Sequence swaps in a nanobody against a Pseudomonas DUF1311 domain-containing protein

The target surface covered by the binder was mostly helical, with nonpolar patches bordered by acidic residues. It belonged to a DUF1311 domain-containing protein from Pseudomonas, and the binder was a nanobody, a single antibody domain that makes contact mainly through three loops, CDR1 to CDR3. Structures and binding outcomes alike were computed, not measured, so whether any of these designs really binds is unknown.

Target sequence: MMALSGFTNERIPIVYRKASLILCLSCLPFLSQAADYDIKKYCAKVSESVGGSAQIELGCRDLEADAKAEIPAKNASPKILKYCDQVAKSVGGSYQILGGCIDQELEAQAQLDK

Starting nanobody sequence: QVQLQESGGGSVQAGGSLKLSCAASGRLFSKLPLGWFRQAPGQDREFVATISSNGRAFYADSVKGRFTISRDNAKNTGYLQMNSLKPEDTAVYYCAALFGAFFTDNDELGYWGQGTQVTVSS

Computed backbone of the complex, before any changes:
């Protein structure tokens, strides 16, 4: 598997064209919301990446649930939420990735405000 | 941005111990999970251990009981204590500060170090 062959000390390029919003035109507001990541699917993918591990998969689900619960308290702006939703969706939708992205954006904004 | 630099690698005999360090720059280190991964020549990079920002640790089955991941957020440093080393532990070891405690495939959402060589001779 060549999963890590392109890895370097770089951020993953997050710039992509508008996500495929044509899946459901009557659902456009939901496509723009960071709402309903599939924790089970994401953590199954995580487990597969380490050779199939029940302890890793269960741990992943616990951490995803914790991250999901913590998102509202971060008080991220709609702009940050929209950006970080795109980042989280780039890996299939993960609340840990969403939360980490939000924390990074909030820290950067605090630095800009100083 | 977070920049990471591993240290502490080297050559040891089987049964020996090494402690790897991962020195980080940036204020976000304490908010991000830290992971250790390894790669032997001609093989895919393999998960070794991860520790969440609040200290919850997870290990690959192949290292559980022998390796201990830890972090000192005040020093912006992570560690991997490796005991009872085996020849099959020979690899380049990478630390990473990740947005999530686990990482999949080519999605490298986070920051990675350059790696440090660990060689275990029989």
């Amino acid at each position: 598997m060549m999963a890590l062959s392109g890895f370097t000390n770089e951020r993953i390029p997050i710039v992509y064209r508008k996500a495929s919003l044509i899946l459901c035109l009557s659902c456009l507001p939901f496509l723009s919301q960071a709402a309903d990541y599939d924790i089970k699917k994401y953590c199954a993918k995580v487990s597969e990446s380490v050779g199939g591990s029940a302890q890793i998969e269960l741990g992943c689900r616990d951490l995803e649930a914790d991250a999901k619960a913590e998102i509202p308290a971060k008080n991220a702006s709609p702009k940050i939420l929209k950006y970080c939703d795109q980042v989280a969706k780039s890996v299939g939708g993960s609340y840990q990735i969403l939360g980490g992205c939000i924390d990074q954006e909030l820290e950067a904004q605090a630095q800009l405000d100083k | 941005q977070v920049q990471l630099q591993e240290s502490g690698g080297g050559s040891v005999q089987a049964g020996g111990s090494l402690k790897l360090s991962c020195a980080a720059s940036g204020r976000l280190f304490s908010k991000l999970p830290l992971g250790w991964f390894r790669q032997a020549p001609g093989q895919d990079r393999e998960f070794v251990a991860t520790i969440s920002s609040n200290g919850r640790a997870f290990y690959a089955d192949s290292v559980k009981g022998r390796f201990t991941i830890s972090r000192d957020n005040a020093k912006n440093t992570g560690y991997l204590q490796m005991n009872s080393l085996k020849p099959e532990d020979t690899a380049v070891y990478y630390c990473a500060a990740l947005f999530g405690a686990f990482f999949t495939d080519n999605d490298e959402l986070g920051y990675w170090g350059q790696g440090t060589q660990v060689t275990v001779s029989s």

Residues were numbered sequentially along each chain shown, not by an antibody scheme. In the starting model, binder Phe102 in CDR3 packed against target Val46, Ile56, Gly59, Cys60 and Leu63, while binder Phe99, also in CDR3, covered target Ile97, Gly100, Cys101 and Gln104. Charge pairs surrounded these contacts: binder Arg27 (CDR1) with target Glu107, binder Arg56 (CDR2) with target Asp62, and binder Asp107 (CDR3) with target Lys45. Each mutant below was compared with the parent sequence, meaning the best design up to that point.

1. The first mutant carried Phe102→Asp/Asn106→Val, both in CDR3, and was predicted to bind far more weakly than the parent sequence, which stayed as it was. Phe102 had packed on target Val46, Ile56, Gly59, Cys60 and Leu63; Asn106 had made no steady contact. The model did not place the mutant reliably, so its new contacts could not be read. A likely reason is that Asp put a negative charge where a nonpolar ring had been, although the two swaps were not separated.

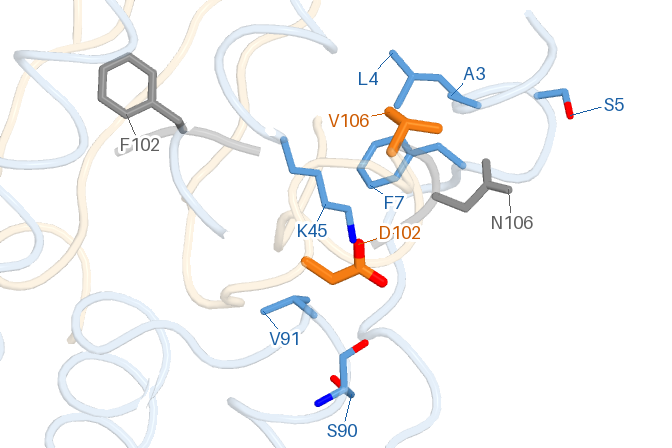
Phe102→Asp/Asn106→Val, with the old side chains in gray, the new ones in orange and target residues including Lys45 and Val91 in blue; the mutant is laid onto the earlier design's pose. Throughout, dashed lines are the polar contacts of just the one model drawn; the text goes by what most predictions agree on, which may be fewer bonds.

2. Arg56→Lys in CDR2 was combined with Phe99→Tyr in CDR3, and the pair was predicted to be neutral, so neither swap was carried forward. Arg56 had formed a salt bridge with target Asp62; Lys56 formed one with target Asp66 instead. Tyr99 kept the packing of Phe99 on target Ile97, Gly100, Cys101 and Gln104. The result probably reflects conserved character, with positive charge retained at one position and an aromatic ring at the other.

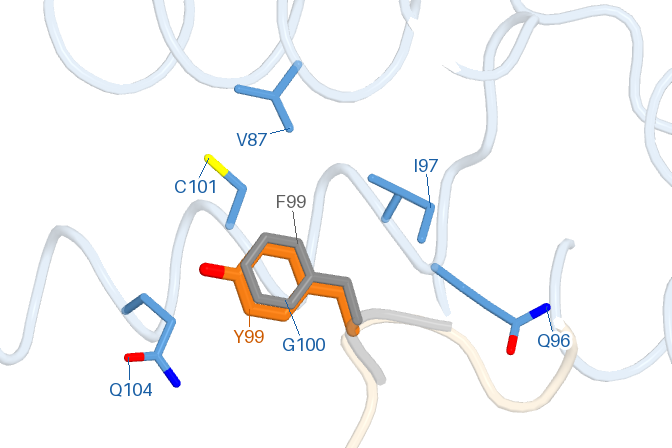
Phe99→Tyr beside target Ile97, Gly100, Cys101 and Gln104.

3. Ser52→Thr in CDR2 and Phe99→Trp in CDR3 were tested together, and this mutant was a better predicted binder; both swaps entered the parent sequence. Ser52 had made no steady contact, whereas Thr52 packed on target Leu63. Trp99 touched the same four target residues as Phe99 had, and binder Asp107 lost its packing on target Val91. The extra methyl group of Thr may have helped by meeting a nonpolar neighbor, but the pair does not show which swap mattered.

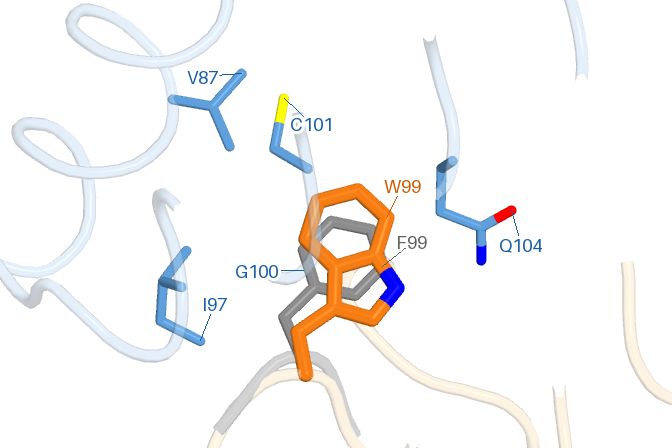
Phe99→Trp beside target Ile97, Gly100, Cys101 and Gln104.

4. With Leu32→Tyr in CDR1 and Phe103→Tyr in CDR3, predicted affinity increased, and both swaps were carried forward. Leu32 had no steady contact; the Tyr32 side chain hydrogen-bonded to the backbone of target Gly100 and packed on that residue. Phe103 had packed on target Val91 and Ile97, and Tyr103 kept both while adding target Tyr42. The wider set of contacts may account for the gain, though its division between the two positions remained open.

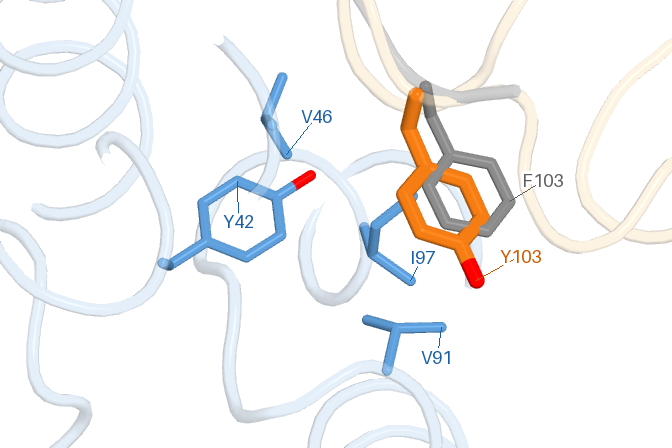
Phe103→Tyr beside target Tyr42, Val91 and Ile97.

5. The next mutant, Trp99→Phe/Tyr103→Gly, changed two CDR3 positions and was a far poorer predicted binder, leaving the parent sequence unchanged. Trp99 had packed on target Ile97, Gly100, Cys101 and Gln104, and Tyr103 on target Tyr42, Val91 and Ile97. No dependable placement was obtained for the mutant, so the replacement contacts were unknown. Gly has no side chain with which to replace the Tyr103 packing, which is a plausible contributor to the loss.

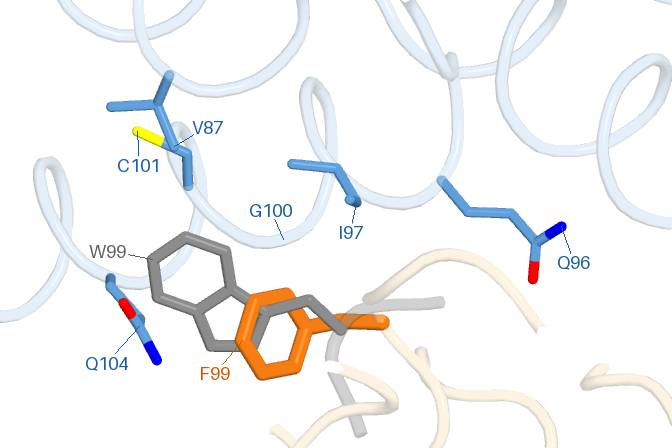
Trp99→Phe beside target Ile97, Gly100, Cys101 and Gln104.

6. Leu28→Ile in CDR1, joined with Gly100→Tyr in CDR3, was predicted to be strongly deleterious, and the parent sequence was kept. Leu28 had packed on target Asp103, Gln104 and Glu107, but Ile28 held no steady contact. Binder Gly100 had only grazed target Gln96 and Ile97; Tyr100 packed on both. Elsewhere, binder Phe102 gained target Gly59 and binder Tyr111 packed on target Gln104, while binder Lys31 lost target Asp103 and binder Tyr32 lost both contacts with target Gly100. The bulk of Tyr100 may have disturbed the neighboring fit, but Leu28→Ile could also have contributed.

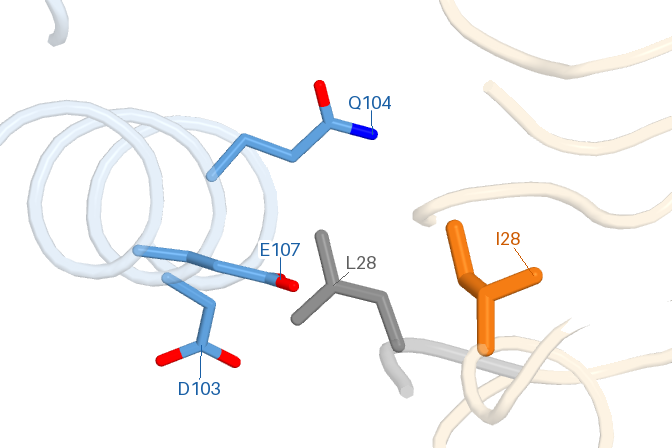
Leu28→Ile beside target Asp103, Gln104 and Glu107.

7. Tyr32→Asn in CDR1 plus Trp99→Phe in CDR3 was predicted to weaken binding, so neither was adopted. Tyr32 had hydrogen-bonded to the backbone of target Gly100 and packed there; Asn32 made only slight contact with target Gln104. Phe99 retained packing on target Gln104 but not on Ile97, Gly100 or Cys101. Binder Lys31 also lost target Asp103. Nearby, binder Ala101 exchanged its backbone hydrogen bond to target Gln96 for packing on target Gln96 and Ile97, and the backbone of binder Phe102 bonded to Gln96. The lost packing probably outweighed these gains.

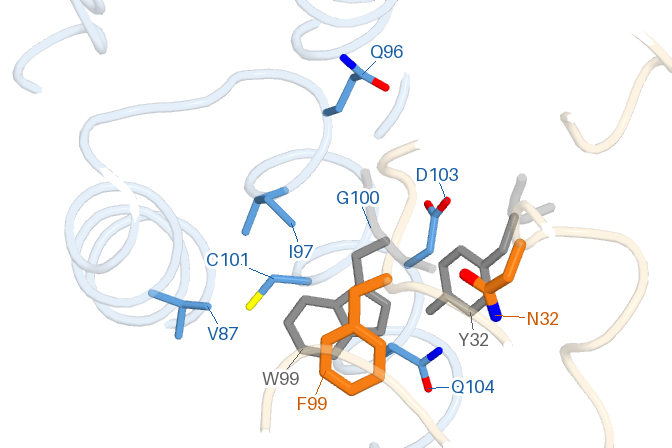
Trp99→Phe/Tyr32→Asn beside target Ile97, Gly100, Asp103 and Gln104.

8. A mutant with Lys31→Ser in CDR1 and Trp99→Phe in CDR3 was a poorer predicted binder, and the parent sequence stood. Lys31 had packed on target Asp103, while Ser31 made no steady contact. Phe99 this time kept all four of Trp99's target contacts: Ile97, Gly100, Cys101 and Gln104. Binder Leu28 lost its packing on target Gln104. Removing a positive charge beside an acidic residue is a reasonable explanation, though not an isolated one.

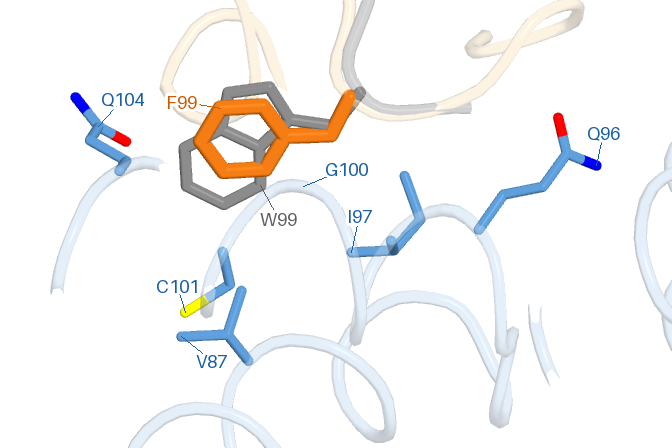
Trp99→Phe beside target Ile97, Gly100, Cys101 and Gln104.

9. Arg27→Glu in CDR1 and Tyr103→Arg in CDR3 came together in a mutant whose predicted affinity decreased; neither swap was retained. Arg27 had packed on and formed a salt bridge with target Glu107, despite lying near the like charge of target Lys114. Glu27 instead faced Glu107 with the same charge. Arg103 kept target Val91 but lost Tyr42 and Ile97. Contacts from binder Leu28 to target Gln104, Lys31 to Asp103 and Phe58 to Leu63 also disappeared. Charge repulsion at position 27 likely contributed, alongside the reduced packing at 103.

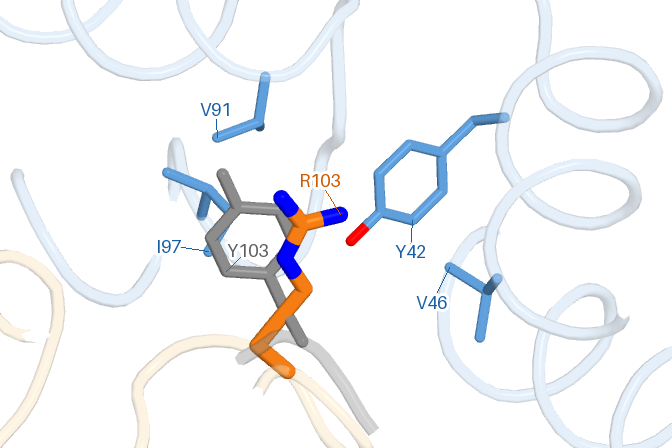
Tyr103→Arg beside target Tyr42, Val91 and Ile97.

10. Tyr32→Gln in CDR1 with Asp105→Glu in CDR3 was predicted to bind about as tightly as the parent sequence, which was not altered. Gln32 gave up the hydrogen bond and packing at target Gly100, leaving only a marginal touch on target Gln104. Glu105 preserved Asp105's salt bridge with target Lys45, consistent with its retained negative charge. Binder Lys31 lost target Asp103. The contacts do not explain why these losses carried no clear predicted cost.

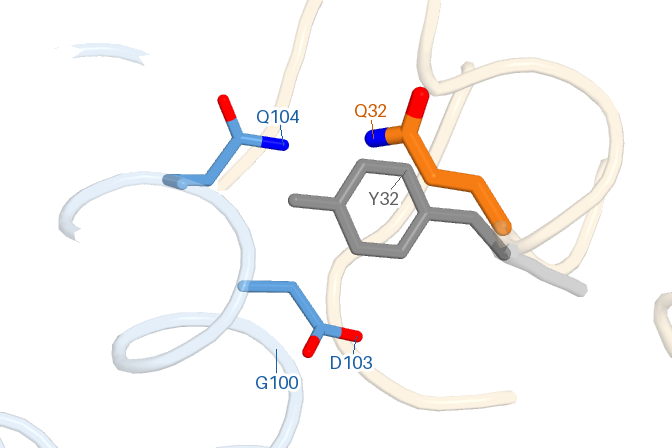
Tyr32→Gln beside target Gly100, Asp103 and Gln104.

11. Arg27→Asn in CDR1 and Phe102→Pro in CDR3 gave a mutant predicted to bind far more weakly, so the parent sequence was retained. Arg27 had packed on and paired with target Glu107, and Phe102 had packed on target Val46, Ile56 and Cys60. The mutant's position on the target was too uncertain to assign new contacts. Loss of a positive charge and of an aromatic ring could each have contributed, and the combination cannot rank them.

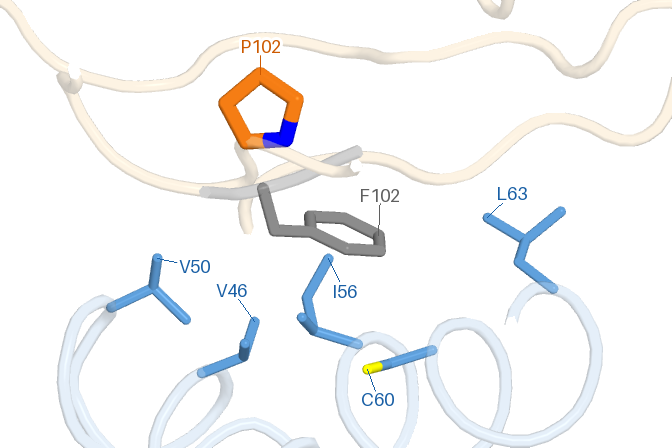
Phe102→Pro beside target Val46, Ile56 and Cys60.

12. For Tyr32→Ser in CDR1 and Leu109→Met in CDR3, no meaningful change in predicted affinity appeared, and neither swap was carried forward. Ser32 lost Tyr32's contacts with target Gly100 and made no steady replacement. Met109 kept Leu109's packing on target Ile97 and added Val91. Binder Tyr111 gained packing on target Gln104, while binder Lys31 lost target Asp103. Met109 remained nonpolar, which suits its neighbors, and its added contact may have offset losses in CDR1.

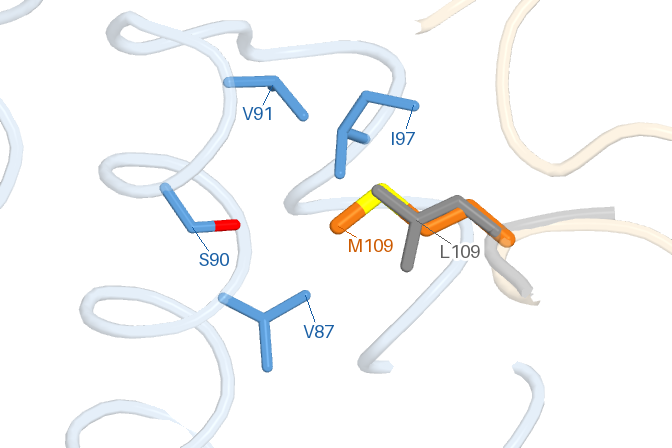
Leu109→Met beside target Val91 and Ile97.

13. Arg56→His in CDR2 and Gly100→Thr in CDR3 formed a mutant predicted to be strongly deleterious; the parent sequence did not change. Arg56 had formed a salt bridge with target Asp62, but His56 had no steady contact. Thr100 hydrogen-bonded to target Tyr42 and Gln96 and packed on target Gln96 and Ile97, where binder Gly100 had barely reached. Binder Phe58 gained target Ile56, while binder Tyr32 lost its contacts with target Gly100. The missing charge pair may have mattered more than the local gains, but the swaps were not tested apart.

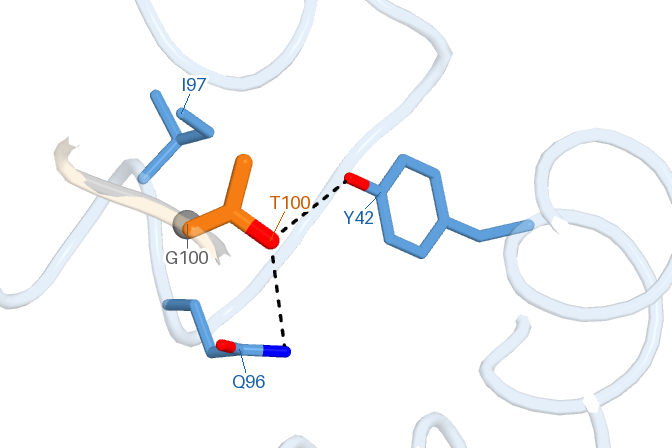
Gly100→Thr beside target Tyr42, Gln96 and Ile97.

14. Trp99→Met/Tyr111→Leu, both in CDR3, made a far poorer predicted binder, and neither swap was kept. Trp99 had packed on target Ile97, Gly100, Cys101 and Gln104, and Tyr111 had hydrogen-bonded to target Gln104. The modelled placement was not trustworthy enough to describe the new contacts. Both swaps removed aromatic rings, and Leu's side chain cannot form a hydrogen bond, so either change could have contributed.

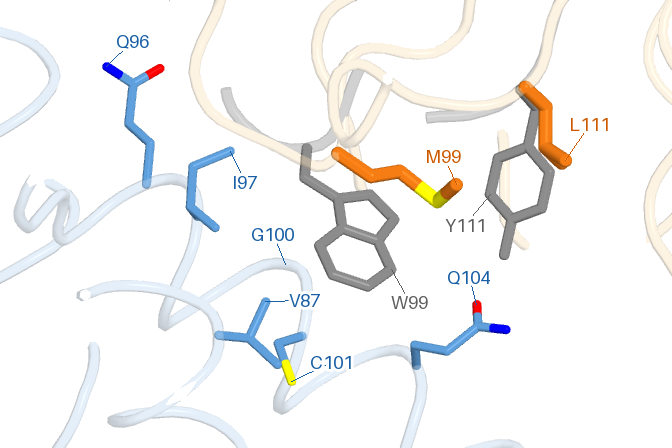
Trp99→Met/Tyr111→Leu beside target Ile97, Gly100, Cys101 and Gln104, with the mutant laid onto the earlier design's pose.

15. When Ala101→Ile and Tyr103→Thr were introduced together in CDR3, predicted affinity decreased sharply, and the parent sequence remained in place. Ile101 kept the backbone hydrogen bond to target Gln96 and added packing on target Leu63 and Gln96. Thr103, however, lost all of Tyr103's packing on target Tyr42, Val91 and Ile97, and binder Tyr32 no longer packed on target Gly100. The smaller, nonaromatic Thr probably left part of the nonpolar surface uncovered, although added bulk at 101 could also have been harmful.

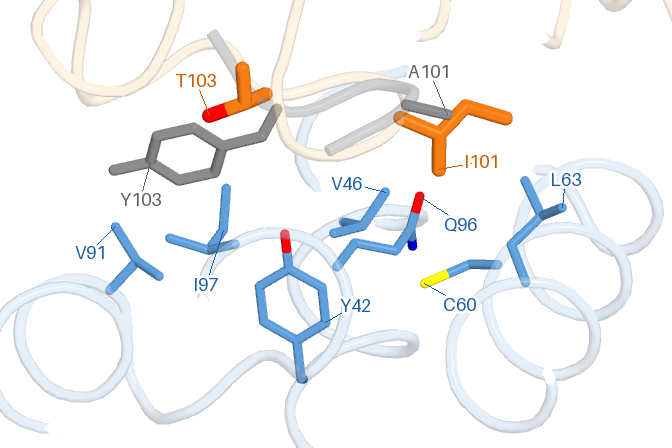
Ala101→Ile/Tyr103→Thr beside target Tyr42, Leu63, Val91, Gln96 and Ile97.

16. Trp99→Phe was paired with Thr104→His, both in CDR3, and the mutant was predicted to bind more tightly; both swaps were carried forward. Phe99 retained packing on target Ile97, Gly100, Cys101 and Gln104. Thr104 had made no steady contact, and His104 only skimmed target Ser49 and Val50. Binder Phe102 gained target Val50, while framework residue Phe47 lost target Ile56. The added Phe102 packing may have helped, but these modest changes do not fully explain the gain or assign it to either swap.

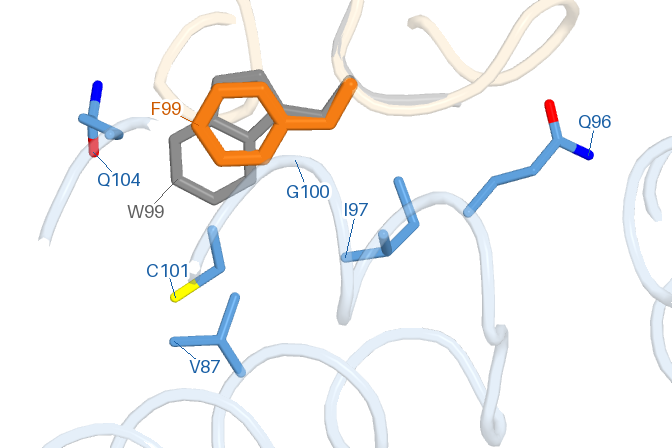
Trp99→Phe beside target Ile97, Gly100, Cys101 and Gln104.

This last mutant was the overall best, with far higher predicted affinity than the starting nanobody. It differed from the start by Leu32→Tyr, Ser52→Thr, Phe103→Tyr and Thr104→His; position 99 had returned to Phe.

Final nanobody sequence: QVQLQESGGGSVQAGGSLKLSCAASGRLFSKYPLGWFRQAPGQDREFVATITSNGRAFYADSVKGRFTISRDNAKNTGYLQMNSLKPEDTAVYYCAALFGAFYHDNDELGYWGQGTQVTVSS

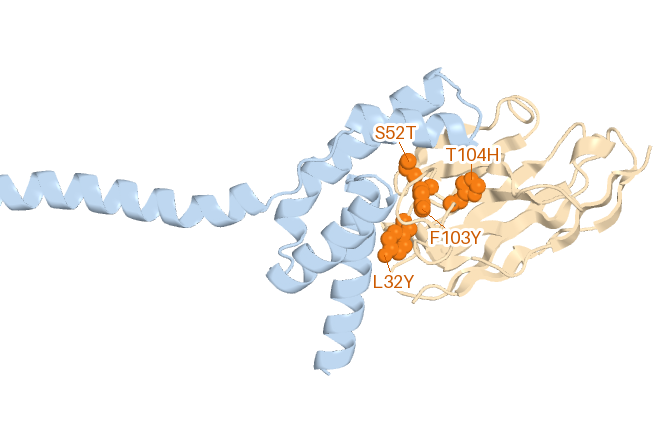
The whole final complex, with the target in pale blue, the binder in pale orange and the side chains that differ from the start as orange spheres.

For this target, the predictions favored an aromatic CDR3 surface framed by selected charges. Position 99 accommodated Phe, Tyr or Trp against target Ile97, Gly100, Cys101 and Gln104, and the mutant with Met there fared far worse. Phe102 suited the nonpolar area around target Val46, Ile56 and Cys60; mutants with Asp or Pro were strongly disfavored. At 103, Tyr was favored over Gly, Arg and Thr. Each of these comparisons included a second swap, so none measured one position alone.

The charge pattern favored Arg27 near target Glu107, Lys31 near target Asp103, and Arg or Lys at 56 near target Asp62 or Asp66. An acidic residue at 105 suited target Lys45. Position 109 accepted Leu or Met, both nonpolar, while Tyr111 offered a hydrogen bond to target Gln104. Tyr32 made useful-looking contacts, yet mutants with Gln or Ser there were predicted to be neutral, so its importance remained uncertain. Thr52 and His104 arrived in favorable pairs, but their separate effects were unresolved.

The predictions advised against placing negative charge at 27 or 102, removing the aromatic side chain at 103, or giving up positive charge at 31 or 56. They also favored leaving binder Gly100 small: both mutants with larger residues there fared far worse despite extra local contacts, although their partner swaps may have shared the blame.